# Antibody variants against the connector protein AriR

The target is the two-component-system connector protein AriR, from Gammaproteobacteria: MMVKMMNTAITQQPDIYSALPDHVLSDYFRHAGDALAEEAMVLGAAIRHILIKGEHINNKNIILSLIQTLEVTDDIVHADVIRKTLEIVVGHTIDDI

The starting antibody Fv, with each chain numbered sequentially, is: VH: QVQLVQSGAEVKKPGSSVKVSCKASGYSFGVPLYHWVRQAPGQGLEWMGIILPDSGYAYYNQRFKGRVTITADESTSTAYMELSSLRSEDTAVYYCARRDAPLGGSNYWGQGTLVTVSS VL: DIVMTQTPLSLSVTPGQPASISCRSSQSLLEDNGNTYLHWYLQKPGQSPQLLIYKASNRASGVPDRFSGSGSGTDFTLKISRVEAEDVGVYYCMQVPQFPLTFGQGTKLEIK

All structures and outcomes described here are predictions from a model, and none has been measured.

The first variant carries heavy-chain L33F, in CDR-H1, and the calculation disfavors it. Leucine rests against target E71, while phenylalanine also reaches target L70. However, heavy-chain H35 and R99 lose their hydrogen bonds to target E71 and its backbone, respectively. The ring appears to disturb polar contacts that are worth more than the added packing. The starting design remains the current lead.

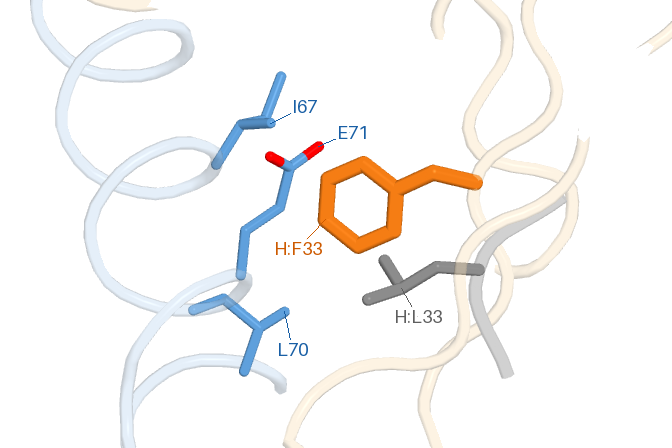
Heavy-chain L33F is shown with the old side chain in gray, the new one in orange, and target I67, L70 and E71 in blue. In every panel, a dashed line is a polar contact in that particular model; the text counts only contacts that most of the models share.

Heavy-chain G56T/Y57D/R99N is predicted to bind far worse. In the current lead, heavy-chain Y57 in CDR-H2 covers target I63, I67 and V90, heavy-chain R99 in CDR-H3 forms a salt bridge with target E71, and heavy-chain G56 has no lasting contact. The variant cannot be placed reliably on the target. Putting a charge beside a hydrophobic patch and removing the arginine are both plausible costs, but their effects cannot be separated.

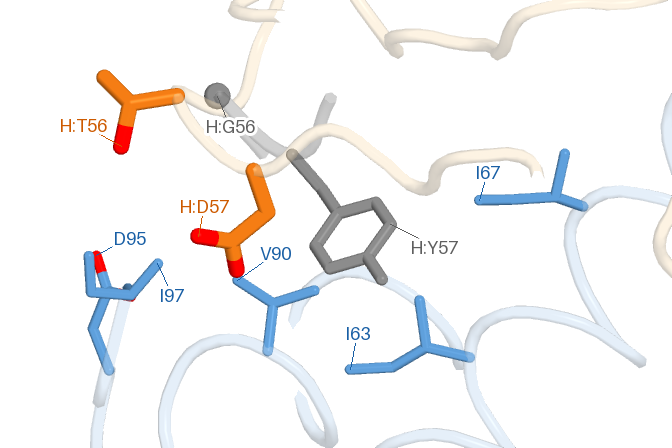
Heavy-chain Y57D and G56T are shown with target I63, I67, V90, D95 and I97.

Heavy-chain S55G, in CDR-H2, is disfavored by the calculation. Serine only grazes target L86, E87 and V90, and with glycine the binding geometry becomes uncertain. Such light contact explains little, although a more flexible loop could contribute to the loss.

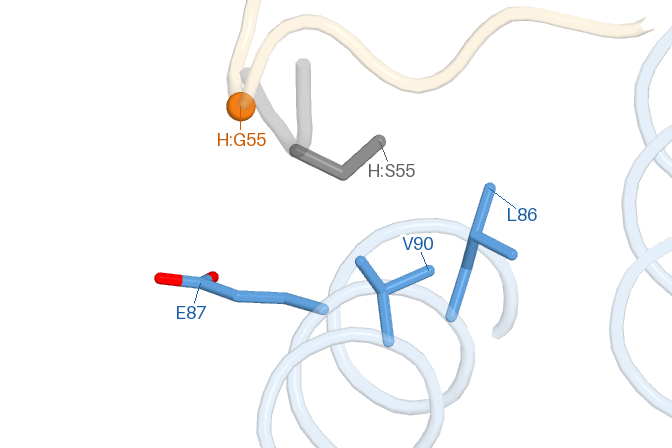
Heavy-chain S55G appears beside target L86, E87 and V90.

With heavy-chain S55T/Y57F/A101G, predicted binding is worse than for the current lead. These swaps add a methyl group near target L86, E87 and V90, take the hydroxyl off the tyrosine, and remove the alanine methyl that meets target L70. Each is chemically modest, yet together they leave the model without a dependable arrangement of the complex. No single swap can be blamed.

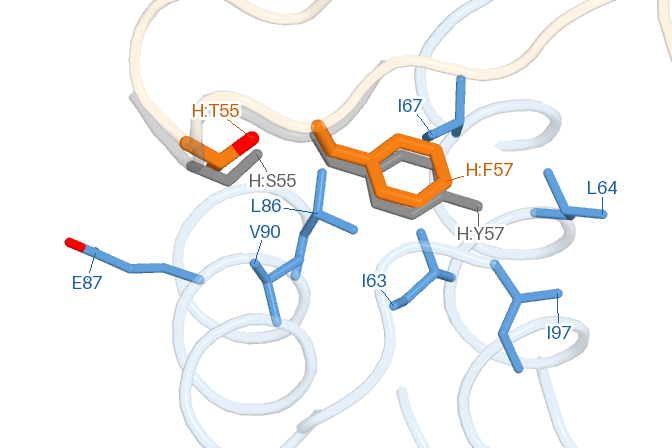
Heavy-chain Y57F and S55T are drawn with target I63, L64, I67, L86, E87, V90 and I97.

Heavy-chain L33Y/Y57P/R99M is strongly disfavored by the calculation, and its position on the target is unresolved. The old contacts suggest several possible reasons. Tyrosine adds bulk beside target E71, proline removes the aromatic cover from target I63, I67 and V90, and methionine cannot reproduce the arginine's salt bridge or side-chain hydrogen bond.

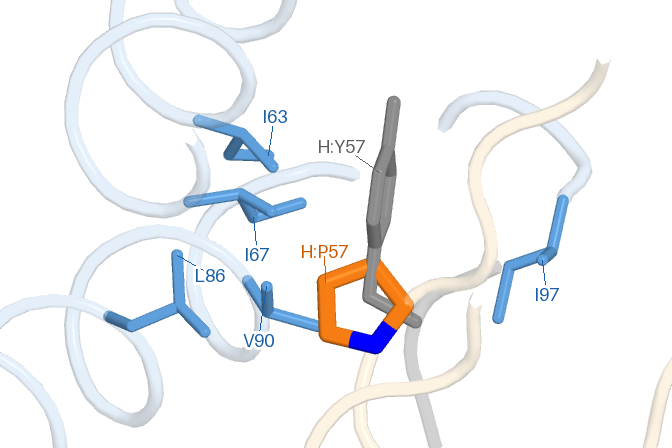
Heavy-chain Y57P, laid onto the earlier design's pose, is shown with target I63, I67, L86, V90 and I97.

The variant with the single swap A58F in heavy-chain CDR-H2 is predicted to bind far worse. Alanine has no persistent contact with the target, and the variant yields no trustworthy complex, so contacts do not explain the result. A large ring here may displace the neighboring heavy-chain Y57 and Y59, both of which touch the target.

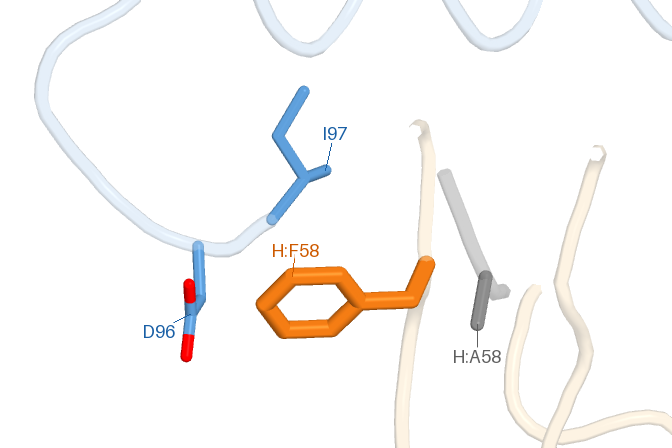
Heavy-chain A58F is shown with target D96 and I97.

Heavy-chain V31H, in CDR-H1, leaves predicted binding about the same. Like valine, histidine lies against target R83, and its backbone now hydrogen-bonds to that residue. Meanwhile heavy-chain D54 loses its packing against target R83, and heavy-chain P102 loses contact with target T73. Gains and losses seem to cancel, and valine stays.

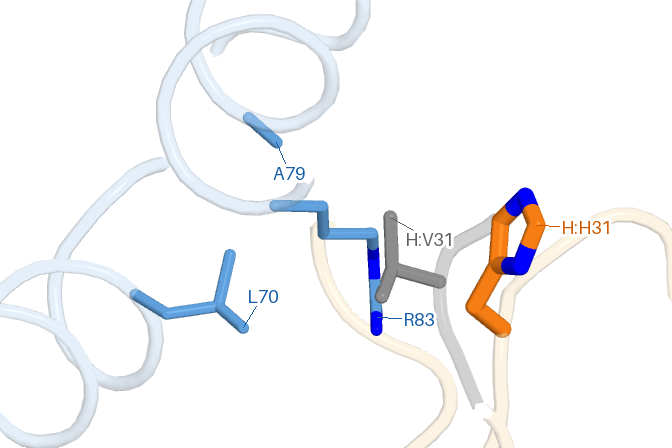
Heavy-chain V31H appears with target L70, A79 and R83.

Combining heavy-chain S55W/A101I with light-chain N35R gives a variant predicted to bind far worse. All three swaps enlarge a side chain: the serine near target L86, E87 and V90, the alanine against target L70, and the CDR-L1 asparagine that hydrogen-bonds to target D74. The model settles on no clear binding mode. Crowding is a plausible cause, though it cannot be traced to one position.

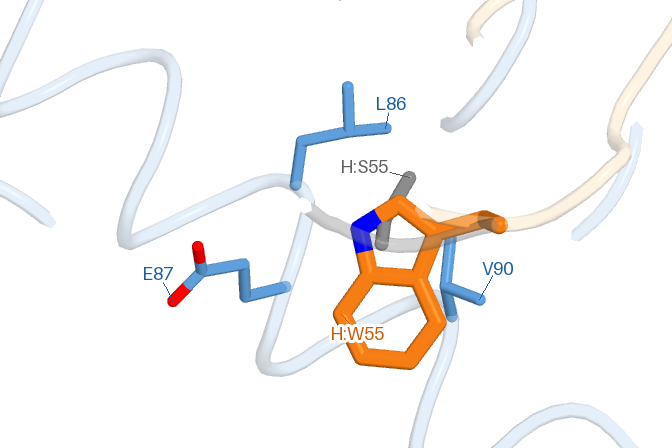
Heavy-chain S55W is drawn with target L86, E87 and V90.

Heavy-chain P102G, in CDR-H3, is strongly favored by the calculation. Proline lies across the target's loop residues T73, D74 and D75 and its helical residues I76 and A79. Glycine gives up that packing and makes a backbone-to-backbone hydrogen bond with target T73. Heavy-chain R99 also changes partners: its salt bridge moves from target E71 to D74, and it now packs against target E71 and hydrogen-bonds to the backbone of target T73. Light-chain N35 loses its hydrogen bond to target D74, and light-chain E31 its contact with target V72.

Glycine has the backbone NH that proline lacks and can adopt many more conformations, which probably lets CDR-H3 fit the target loop more precisely. This variant becomes the current lead.

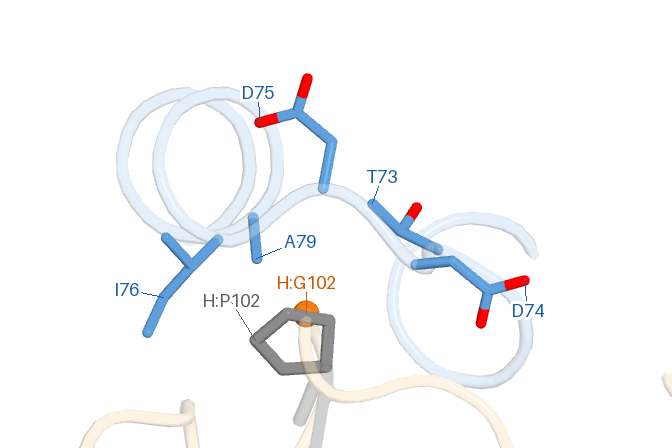
Heavy-chain P102G is shown with target T73, D74, D75, I76 and A79.

Two residues along the same loop, heavy-chain G104P is favored by the calculation. Glycine only brushes target D74, whereas the proline ring rests against it. Heavy-chain L103 now reaches target I76, and heavy-chain L52 trades contact with target I67 for L70. Besides adding surface, proline may hold the loop in a shape that suits the target. The swap is carried forward in the current lead.

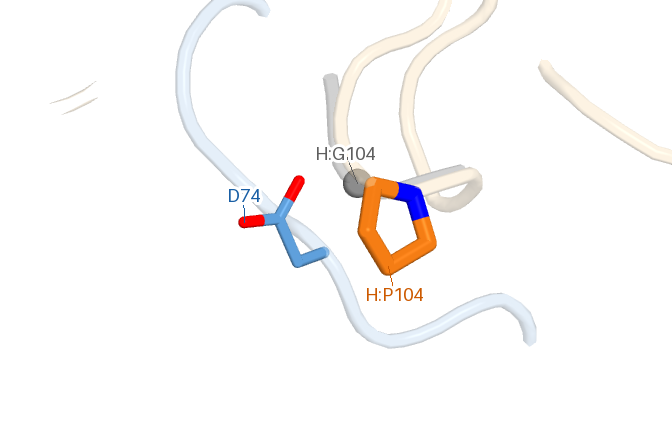
Heavy-chain G104P appears beside target D74.

Heavy-chain Y57F, now made alone, makes no clear difference to predicted binding. Both rings cover target I63 and I67, and added contacts from heavy-chain L52 to target I67 and from light-chain V96 to target E71 bring no evident benefit. This hydrophobic patch seems to have little need of the hydroxyl. The current lead keeps tyrosine.

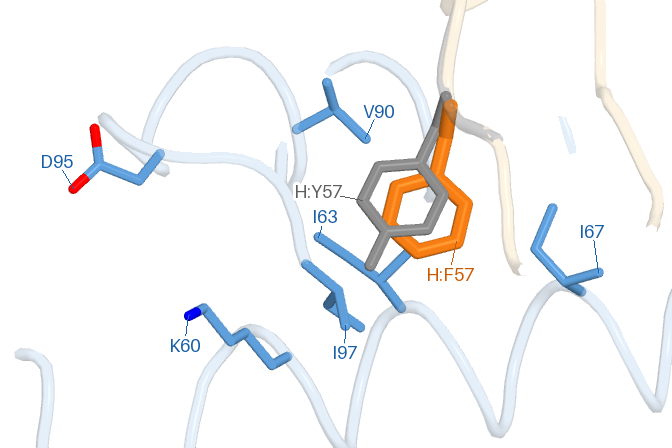
Heavy-chain Y57F is drawn with target K60, I63, I67, V90, D95 and I97.

With heavy-chain L33W, the antibody is predicted to bind far worse. Leucine in the current lead touches target L70 and E71, but tryptophan keeps only the latter. Heavy-chain H35 loses its hydrogen bond to target E71, and heavy-chain R99 loses its bond to the backbone of target T73, although it regains the salt bridge with target E71. Phenylalanine here cost the same histidine bond, which suggests that aromatic rings crowd the polar contacts around this glutamate.

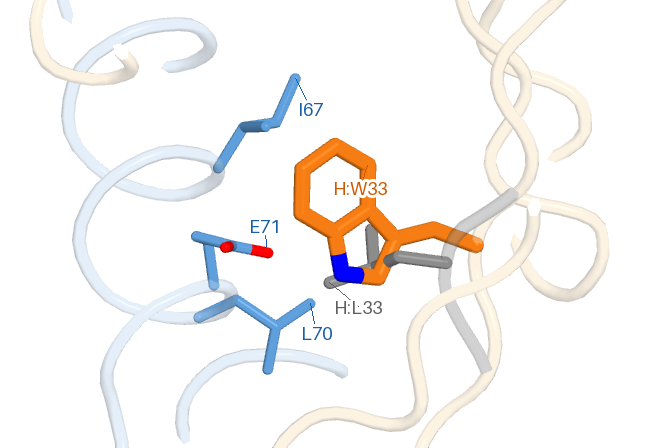
Heavy-chain L33W is shown with target I67, L70 and E71.

Heavy-chain L103E, in CDR-H3, is neither favored nor disfavored by the calculation. Leucine leans on target I76, while glutamate only skims target T73 and D74. The hydrophobic contact appears to be worth little, but with nothing gained, leucine stays.

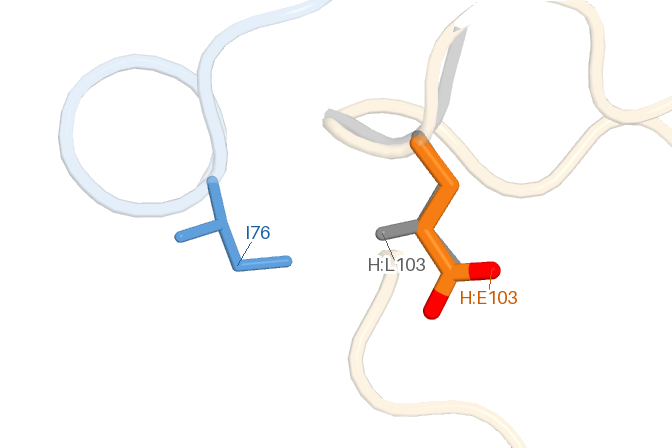
Heavy-chain L103E appears beside target I76.

Heavy-chain L103R puts the opposite charge at that position, and predicted binding is again about level with the current lead. Arginine also leaves target I76 and makes only glancing contact with target T73 and D74. Indifference to charge so near an aspartate suggests that this side chain points largely into solvent.

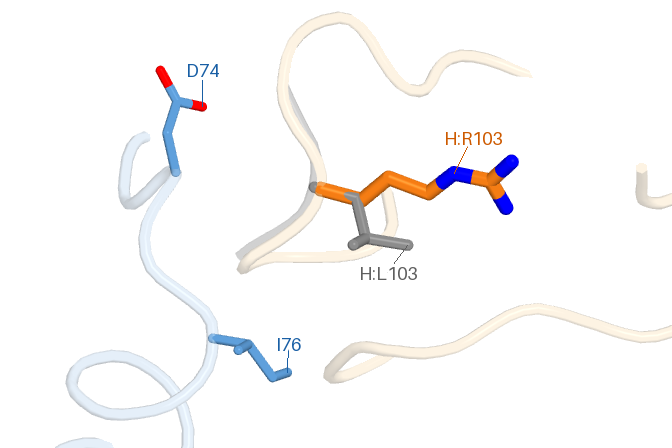
Heavy-chain L103R is drawn with target D74 and I76.

Heavy-chain S55V together with light-chain T36N/P97V is predicted to bind better. Heavy-chain S55 in the current lead rests on target V90, and valine extends that contact to target L86 and E87. In CDR-L3, the backbone at light-chain position 97 switches its hydrogen bond from target Q68 to K53. Light-chain position 36, in CDR-L1, has no stable contact before or after. Light-chain E31 gains a hydrogen bond to target H49, and light-chain K55 one to the backbone of target V72. Heavy-chain L52 moves from target L70 and L86 to I67, and heavy-chain D54 loses a salt bridge with target R83.

Valine plausibly suits the partly hydrophobic helix face, but the light-chain changes may matter as much, and no swap can take sole credit. All three enter the current lead.

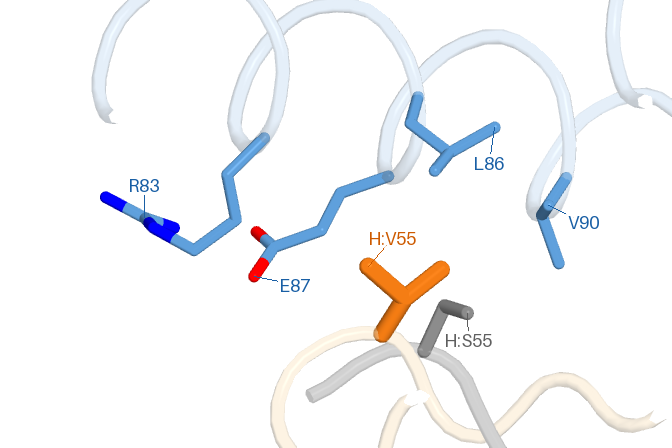
Heavy-chain S55V is shown with target R83, L86, E87 and V90.

Heavy-chain P104S leaves the prediction essentially unchanged. Serine lies against target D74 as proline does, and heavy-chain Y59 picks up contact with target K60. The earlier gain over glycine may therefore come from having a small side chain here, without requiring the rigidity of a ring. Proline is retained.

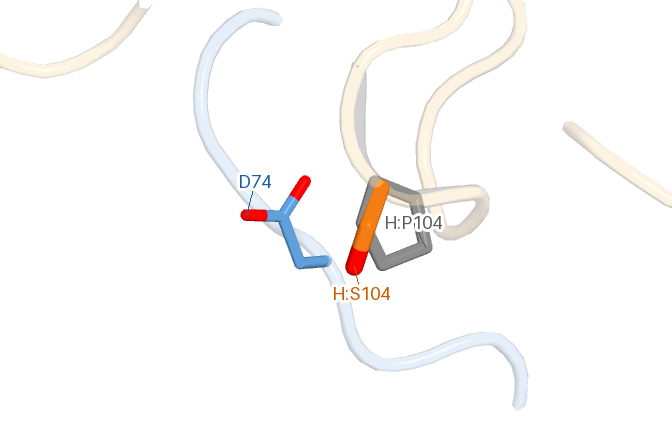
Heavy-chain P104S appears beside target D74.

The best design overall carries heavy-chain S55V/P102G/G104P and light-chain T36N/P97V. It is predicted to bind far better than the start, and its interface is modelled with confidence. Its sequence is: VH: QVQLVQSGAEVKKPGSSVKVSCKASGYSFGVPLYHWVRQAPGQGLEWMGIILPDVGYAYYNQRFKGRVTITADESTSTAYMELSSLRSEDTAVYYCARRDAGLPGSNYWGQGTLVTVSS VL: DIVMTQTPLSLSVTPGQPASISCRSSQSLLEDNGNNYLHWYLQKPGQSPQLLIYKASNRASGVPDRFSGSGSGTDFTLKISRVEAEDVGVYYCMQVVQFPLTFGQGTKLEIK

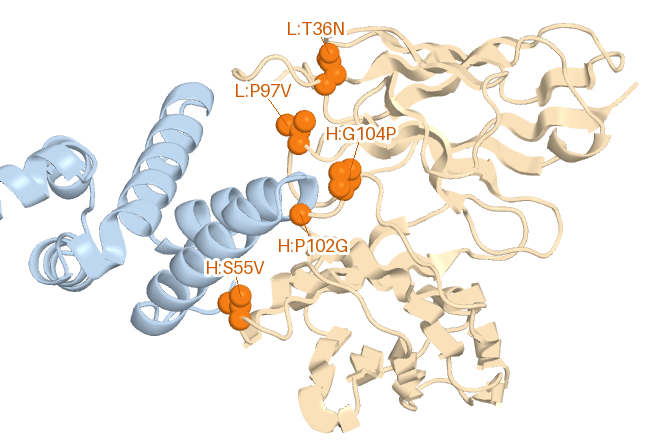
The final complex is shown with the target in pale blue, the antibody in pale orange, and the side chains that differ from the start as orange spheres.

The predictions favor a binder that makes precise polar contacts with the target from E71 to D74. Heavy-chain H35 hydrogen-bonds to target E71, heavy-chain R99 and light-chain K55 pair with target D74 and bond to the nearby backbone, and glycine at heavy-chain 102 meets the backbone of target T73. Heavy-chain 104 suits a small side chain, either proline or serine, while heavy-chain 103 tolerates leucine or either charge, and heavy-chain 31 accepts valine or histidine.

On the neighboring helices, the favored designs supply hydrophobic cover: an aromatic ring at heavy-chain 57 over target I63 and I67, light-chain F99 over target L64 and I67, and leucine at heavy-chain 33 against target L70 and E71. Valine at heavy-chain 55 fits against target L86 and V90, though it is supported only in combination. The calculations argue against aromatic rings at heavy-chain 33, phenylalanine at heavy-chain 58, glycine at heavy-chain 55 and proline at heavy-chain 102, and against variants that remove both the ring of heavy-chain Y57 and the charge of heavy-chain R99.